Tuning a nanobody against the thiosulfate sulfurtransferase PspE

A methionine on a helix of the Bacteroidota thiosulfate sulfurtransferase PspE offers a flexible, nonpolar side chain for a nanobody to settle against, with polar and charged residues close by. All structures and outcomes described here are computed predictions, untested by experiment.

Target sequence: MQRLFLSLLFLMSVMTLRAQVYDLEPGIFLQMIEANPHAQVLDLRDPLEFEYRHIPGAVNIQPASVYFLEEVRNQLSASDTLYIYCRMGKSTKEVTQLLLDNGYRVIFNLRGGSVAWDAHLDKERRRKKR

Starting nanobody: QVQLVESGGGLVQAGGSLRLSCAASGFTISDAYMHWYRQAPGKEREWVAAILFDGGSAHYADSVKGRFTISRDNAKNTVYLQMNSLKPEDTAVYYCNVIVPQPPRDAKSYWGQGTQVTVSA

The two are predicted to dock like this:
């Protein structure tokens, strides 16, 4: 009984010990989302930017909203990896810390934001036409 | 130096099985995101399976779901792809891919050389 309890504590400790935050180049961000068809993608931009064009499957929730954390908890599970992006990739630092403080332990930021993402997709589209 | 070496490919009849191995060096696989991709002749490279960081959750492309199983052995620093009920359309070069964290918050993608799988009718 004590050995089983200690084994369960060790397993739980390994699963919960590490907060992991990475700033991923667009190509790597795409690989991670591609490899996880249930990827949780959070778009932090203005709703008009989101409506015009966004990463498929993304959920748009603005950090300035007083309901931000409530909406994030309602739509995005803390037990899974969270992929986040803004327009330029510079405004996610405070949001990342807020999410970490609220149980989101694995967070991937899109380096350069939606601007870098769009540039990457255009570059890949041109590579494939060659 | 990060290196990935795939093995276990070969010729097999339809309905058969193969187990691919990806031996990793230069990093610890439990700290990384491991994937299998494949590329059939004349086609784009496509994603097949992945082990996610968050406890080793496995994900699969629809075309292989229920037939392929990705797993890892942390002690051997090796990732496996068990391929059952193989079909001629599974014929491809299979690549191991890894995304390795690079402190403080970066990551890099590395590829193996590939192993050929050929499934005869």
């Amino acid at each position: 009984m004590q050995r089983l309890f200690l084994s369960l504590l060790f397993l739980m400790s390994v699963m919960t010990l590490r907060a992991q935050v990475y700033d991923l180049e667009p190509g790597i961000f795409l690989q991670m989302i591609e490899a996880n068809p249930h990827a949780q993608v959070l778009d932090l931009r203005d709703p008009l930017e989101f409506e015009y064009r966004h990463i498929p499957g993304a959920v748009n929730i603005q950090p300035a909203s007083v309901y931000f954390l409530e909406e994030v908890r309602n739509q995005l599970s803390a037990s899974d990896t969270l992929y986040i992006y803004c327009r330029m990739g510079k405004s996610t630092k405070e949001v990342t810390q807020l999410l970490l403080d609220n149980g989101y332990r694995v967070i991937f930021n899109l380096r350069g934001g939606s601007v870098a993402w769009d540039a990457h997709l255009d570059k890949e589209r041109r590579r494939k036409k060659r | 130096q990060v290196q990935l070496v795939e093995s276990g490919g070969g010729l097999v009849q339809a309905g058969g099985s193969l187990r691919l191995s990806c031996a990793a060096s230069g990093f610890t696989i439990s700290d990384a995101y491991m994937h299998w991709y494949r590329q059939a002749p004349g086609k784009e490279r496509e994603w097949v399976a992945a082990i996610l960081f968050d406890g080793g959750s496995a994900h699969y492309a629809d075309s292989v779901k229920g037939r392929f199983t990705i797993s890892r052995d942390n002690a051997k620093n090796t990732v496996y792809l068990q391929m059952n009920s193989l079909k001629p359309e599974d014929t491809a070069v299979y690549y191991c891919n890894v995304i390795v964290p690079q402190p403080p918050r970066d990551a890099k993608s590395y590829w193996g050389q590939g192993t050929q799988v050929t499934v005869s009718a």

Numbering runs sequentially along each chain and follows no antibody scheme. At the start, the target's M32 meets the binder's Y33 in CDR1 and I99 in CDR3. Each step mutates the template, meaning the best design so far, and every mutation is in the binder.

1. Y33N/R105T is predicted to bind far worse, and the template stays. In the template, Y33 lies against the target's M32 and F108, while CDR3's R105 contacts target V21 and holds target D23 through a salt bridge and a backbone hydrogen bond. The variant cannot be placed reliably. Losing either the aromatic ring or the charge could be responsible.

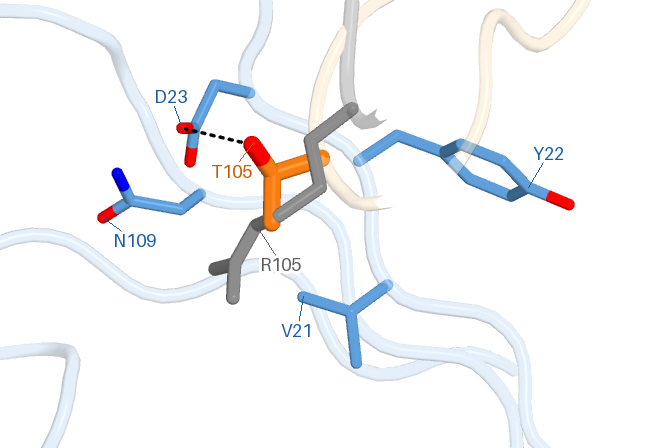
R105T is shown near target V21, Y22, D23 and N109, with the old side chain gray, the new one orange and target residues blue. In every panel, a dashed line is a polar contact in that particular model; some don't hold up in repeat predictions, and the text doesn't count them.

2. With I99W/D106Y, computed binding goes down sharply, so both mutations are dropped. I99 normally nestles among the target's I28, Q31 and M32, and D106, also in CDR3, pairs with target R111. No dependable pose emerges. Tryptophan may be too bulky for the helix surface, and tyrosine cannot make the salt bridge.

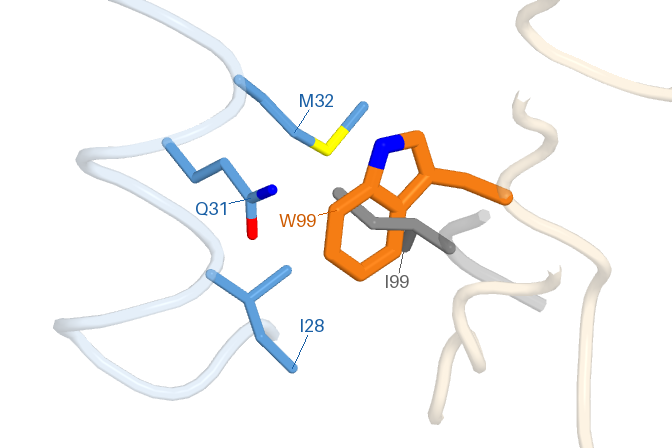
I99W is shown beside target I28, Q31 and M32.

3. L52H, in CDR2, comes out ahead in the prediction and becomes the template. Leucine rests on target N36, whereas histidine only grazes target M32, and the binder's A50 loses its packing against target A35. These thinner contacts do not explain the gain.

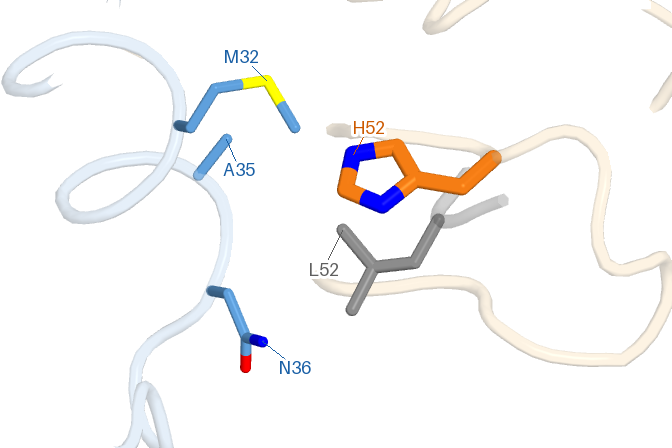
L52H is shown with target M32, A35 and N36.

4. Y33L/F53Y is expected to hurt badly and is set aside. The template's Y33 covers target M32 and F108, and its CDR2 residue F53 leans on target Q20, but the variant finds no convincing placement. As in step 1, replacing Y33 accompanies a large loss, although neither step isolates it.

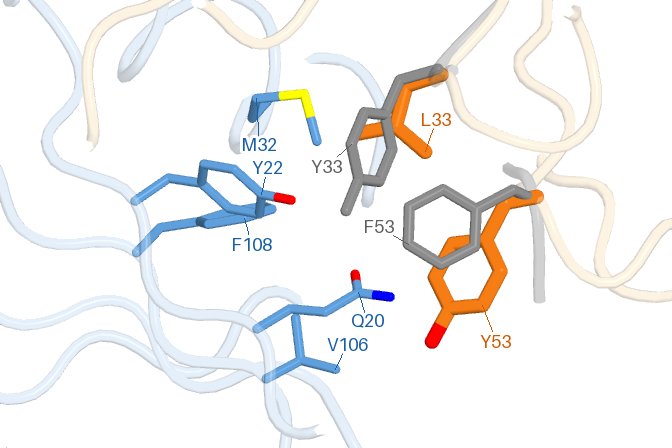
Y33L/F53Y is laid onto the earlier pose, near target Q20, Y22, M32, V106 and F108.

5. P101L/Q102L/R105N, all in CDR3, is predicted to improve binding and is carried forward. L101 keeps proline's contact with target Y22 and also reaches target F108, while L102 brushes Y22 where glutamine has no steady contact. N105 retains the backbone bond to target D23 and trades the salt bridge for a hydrogen bond. Elsewhere, framework Y37 gains a hydrogen bond to target Q31, while the binder's W47 and F53 release target P37 and Q20, respectively. Better coverage of the aromatic patch is a plausible cause, but no single mutation can take the credit.

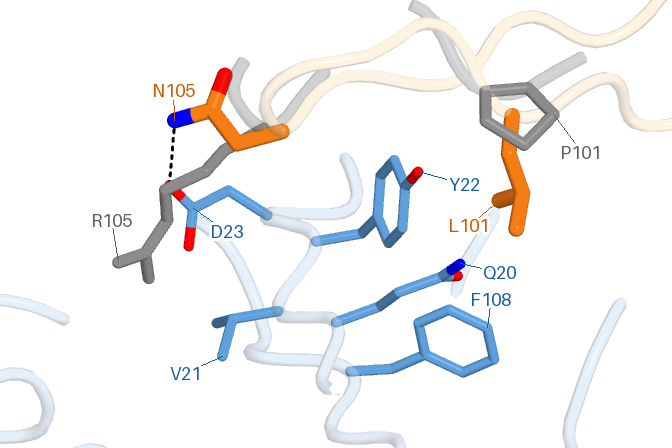
R105N and P101L are shown with target Q20, V21, Y22, D23 and F108.

6. D54N/P103R/K108Q comes out behind in the prediction and is not kept. In CDR2, N54 loses the aspartate's hydrogen bond to target T81. CDR3 positions 103 and 108 still just skim target Y22 and I28. The backbone bond to target D23 moves from binder N105 to P104, and target R111 exchanges its salt bridge with binder D106 for a bond to N105's backbone. This rearrangement of CDR3 may account for the loss.

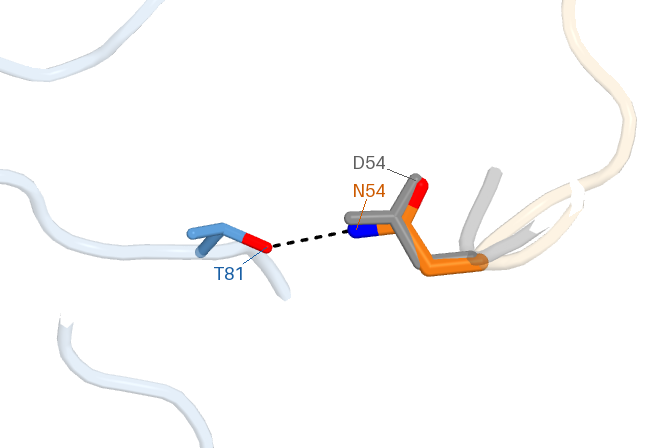
D54N is shown next to target T81.

7. A50Y is predicted to impair binding, so alanine stays. This CDR2 position goes from a glancing touch to firm packing against target A35. The added contact does not explain the loss, though a large ring might crowd the helix.

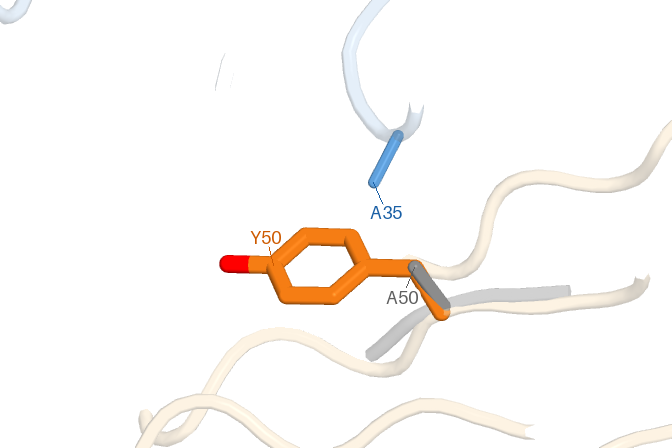
A50Y is shown next to target A35.

8. Computed binding goes down with N105M/D106W, leaving the template as it is. M105 preserves the backbone bond to target D23 but lacks asparagine's additional hydrogen bond. W106 replaces the salt bridge to target R111 with faint contacts to R111 and target Y22. New packing of binder W47 on target P37, and of binder A107 on target I28, apparently cannot offset these polar losses.

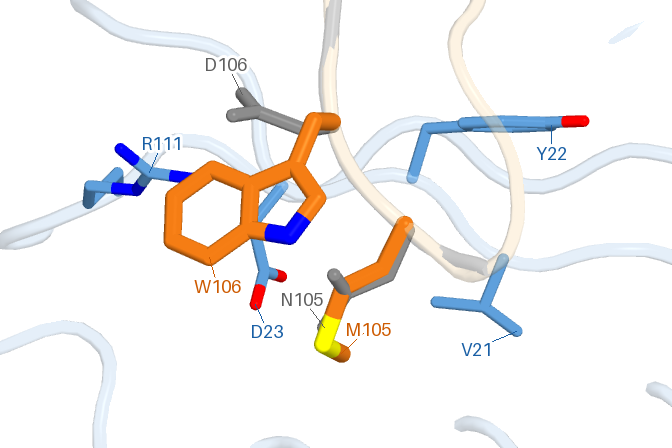
N105M/D106W is shown with target V21, Y22, D23 and R111.

9. D106W/S109T is predicted to bind worse and is discarded. W106 again gives up target R111 and only grazes target Y22. In CDR3, T109 keeps serine's hydrogen bond to target Q31 but loses its packing against target I28, which binder A107 now covers. The missing salt bridge, shared with step 8, is a likely contributor.

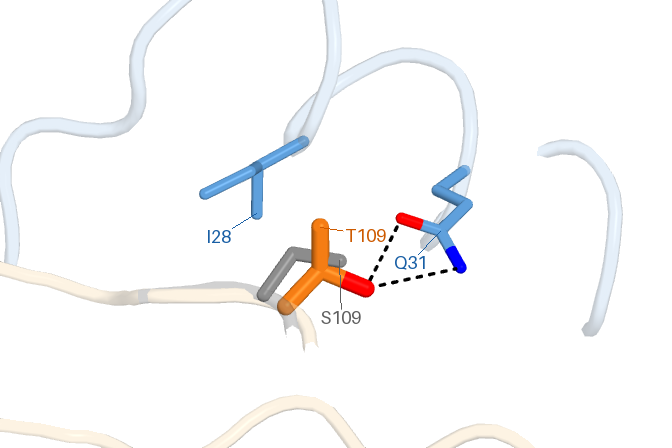
S109T is shown beside target I28 and Q31.

10. H52V/H59V/N105H falls far behind in the prediction, and the template holds. In CDR2, H59 spans target A35, N36 and P37, whereas the shorter valine reaches only P37. Position 52 remains marginal. H105 keeps the backbone bond to target D23, but its other hydrogen bond moves to the backbone of target V21. Either the reduced coverage or the redirected bond could be costly.

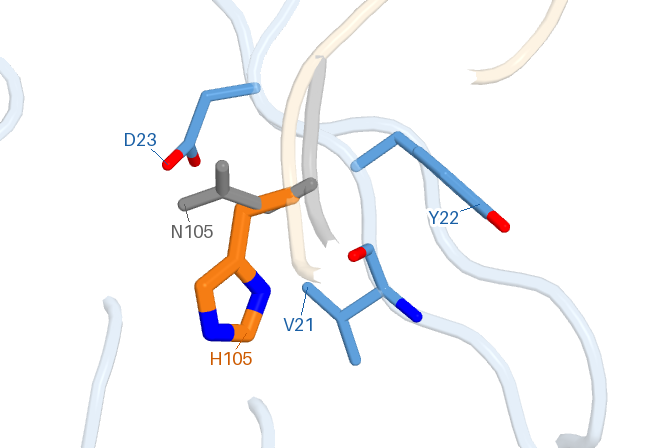
N105H is shown with target V21, Y22 and D23.

11. D54G/S57T leaves computed binding about level and is not adopted. Glycine removes the hydrogen bond to target T81, and CDR2 position 57 has no lasting target contact either way. The T81 bond therefore seems dispensable, which points toward the CDR3 mutations as the trouble in step 6.

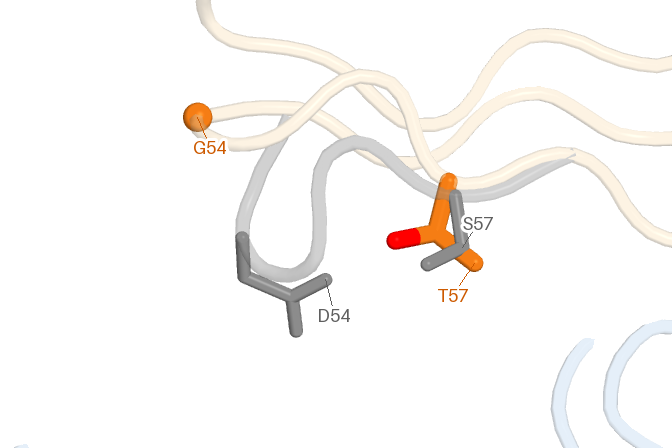
D54G/S57T is shown with the old binder laid onto the new pose and no target residue close enough to draw.

12. Y33E/L101Q/P103A is predicted to impair binding severely and is rejected. E33 and Q101 make only fleeting contacts where tyrosine and leucine together cover target Y22, M32 and F108, and A103 loses proline's light touch on Y22. The pose shifts: binder H35 meets target M32 and binder F53 meets target Q20 and V106, while the binder's E44, W47 and H59 lose packing against target K128, E34 and P37. Charged and polar side chains probably suit this hydrophobic patch poorly.

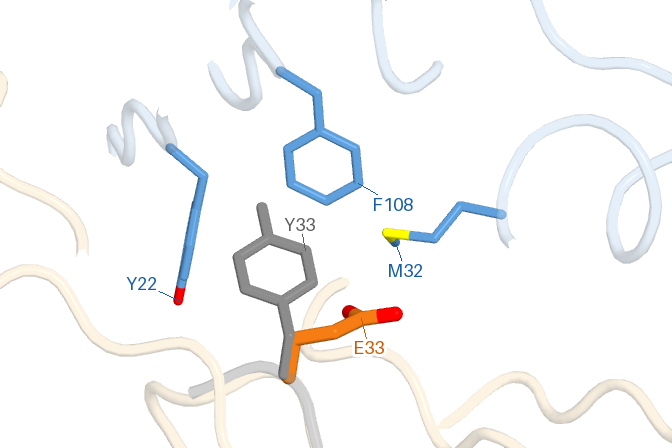
Y33E is shown near target Y22, M32 and F108, with the old binder laid onto the new pose.

13. For A50P/K108R/S109A, computed binding goes down steeply, and the template is retained. Positions 50 and 108 stay in slight contact with target A35 and I28. A109 still rests on I28 but has no hydroxyl to bond with target Q31, and binder Y37 loses its Q31 bond too. The weakened network may explain the drop, though proline could also strain the binder's backbone.

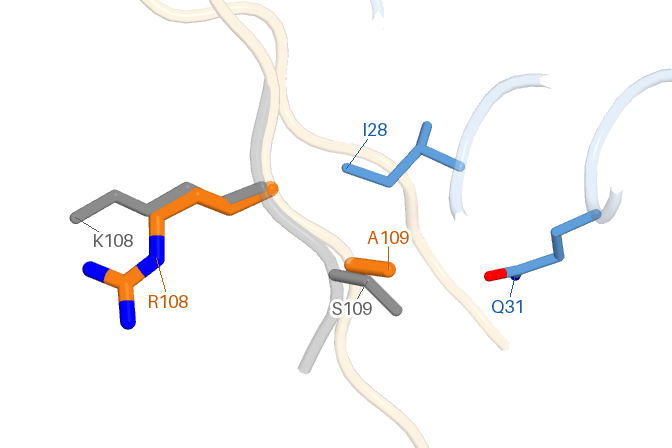
S109A and K108R are shown with target I28 and Q31.

14. H52D is predicted to bind about as well as the template, which keeps its histidine. H52 brushes target M32 and A35, while aspartate makes no consistent contact. This suggests that step 3 owes more to removing leucine than to any contact made by histidine.

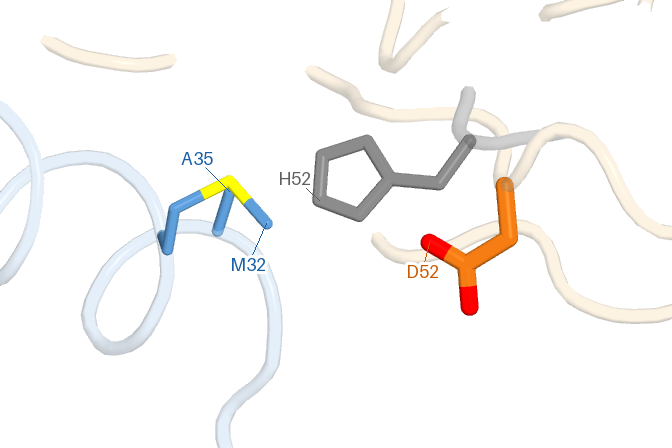
H52D is shown near target M32 and A35.

15. I99V/P103R/A107V is expected to hurt greatly and is left out. In the template, I99 fits against target I28, Q31 and M32, whereas P103 merely grazes target Y22, and A107 target L24 and I28. The variant has no trustworthy pose. Together with step 2, this hints that position 99 needs isoleucine's size, although other mutations accompany both changes.

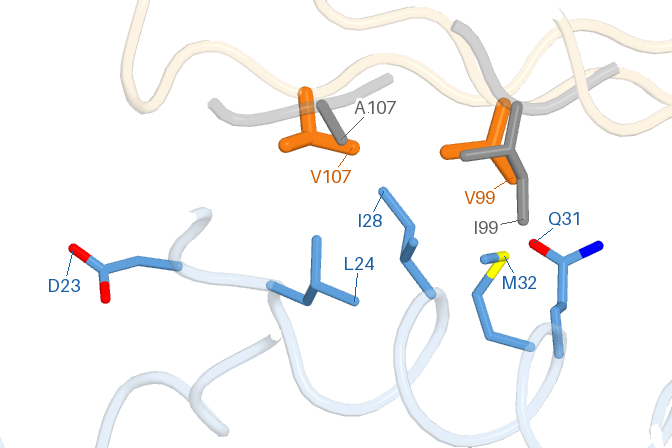
I99V and A107V are laid onto the earlier pose, near target D23, L24, I28, Q31 and M32.

16. F53P/S57T is predicted to bind better and becomes the template. Neither CDR2 position holds a steady target contact before or after, but framework Y37 gains a hydrogen bond to target E34. Proline may act indirectly by shaping the loop. S57T also appears in the neutral step 11, yet F53P is never tried alone, so the credit remains uncertain.

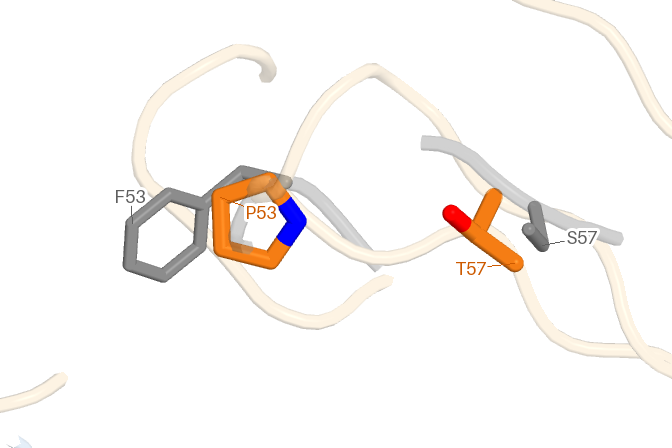
F53P/S57T is shown with no target residue close enough to draw.

The best design overall carries L52H/F53P/S57T/P101L/Q102L/R105N. It is predicted to bind far better than the starting nanobody, and its interface is modelled with confidence.

Final nanobody: QVQLVESGGGLVQAGGSLRLSCAASGFTISDAYMHWYRQAPGKEREWVAAIHPDGGTAHYADSVKGRFTISRDNAKNTVYLQMNSLKPEDTAVYYCNVIVLLPPNDAKSYWGQGTQVTVSA

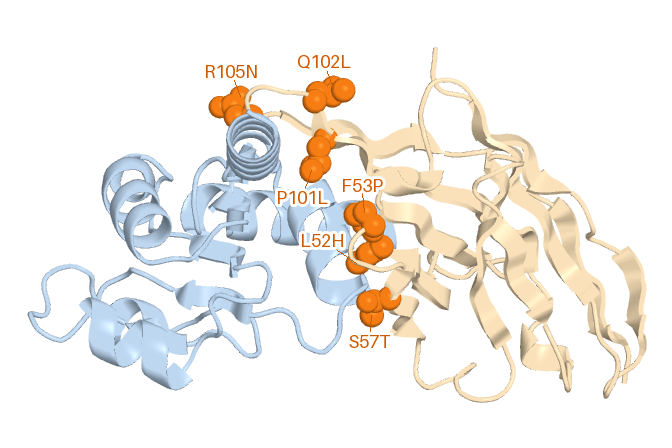
The final complex is shown with the target pale blue, the binder pale orange and side chains that differ from the start as orange spheres.

The predictions favor a binder that covers the target's Y22, I28, M32 and F108 with well-fitted hydrophobic side chains: an aromatic ring at 33, isoleucine at 99 and leucine at 101. Beside this core, the binder's W47 and H59 lay their rings along the target stretch from E34 to P37.

They also favor specific polar partners around it. Binder Y37, N97 and S109 hydrogen-bond to target Q31, with Y37 also reaching target E34, and binder N105 holds target D23 through both backbone and side chain. The binder's acidic D106 and E44 pair with target R111 and R127.

Binder positions 52, 53, 54 and 57 appear to leave room for change. The predictions argue against bulk at 50, resizing 99, shortening 59, replacing the ring at 33, and trading the polar groups at 105, 106 or 109 for nonpolar ones, although most of these warnings rest on mutations made in combination.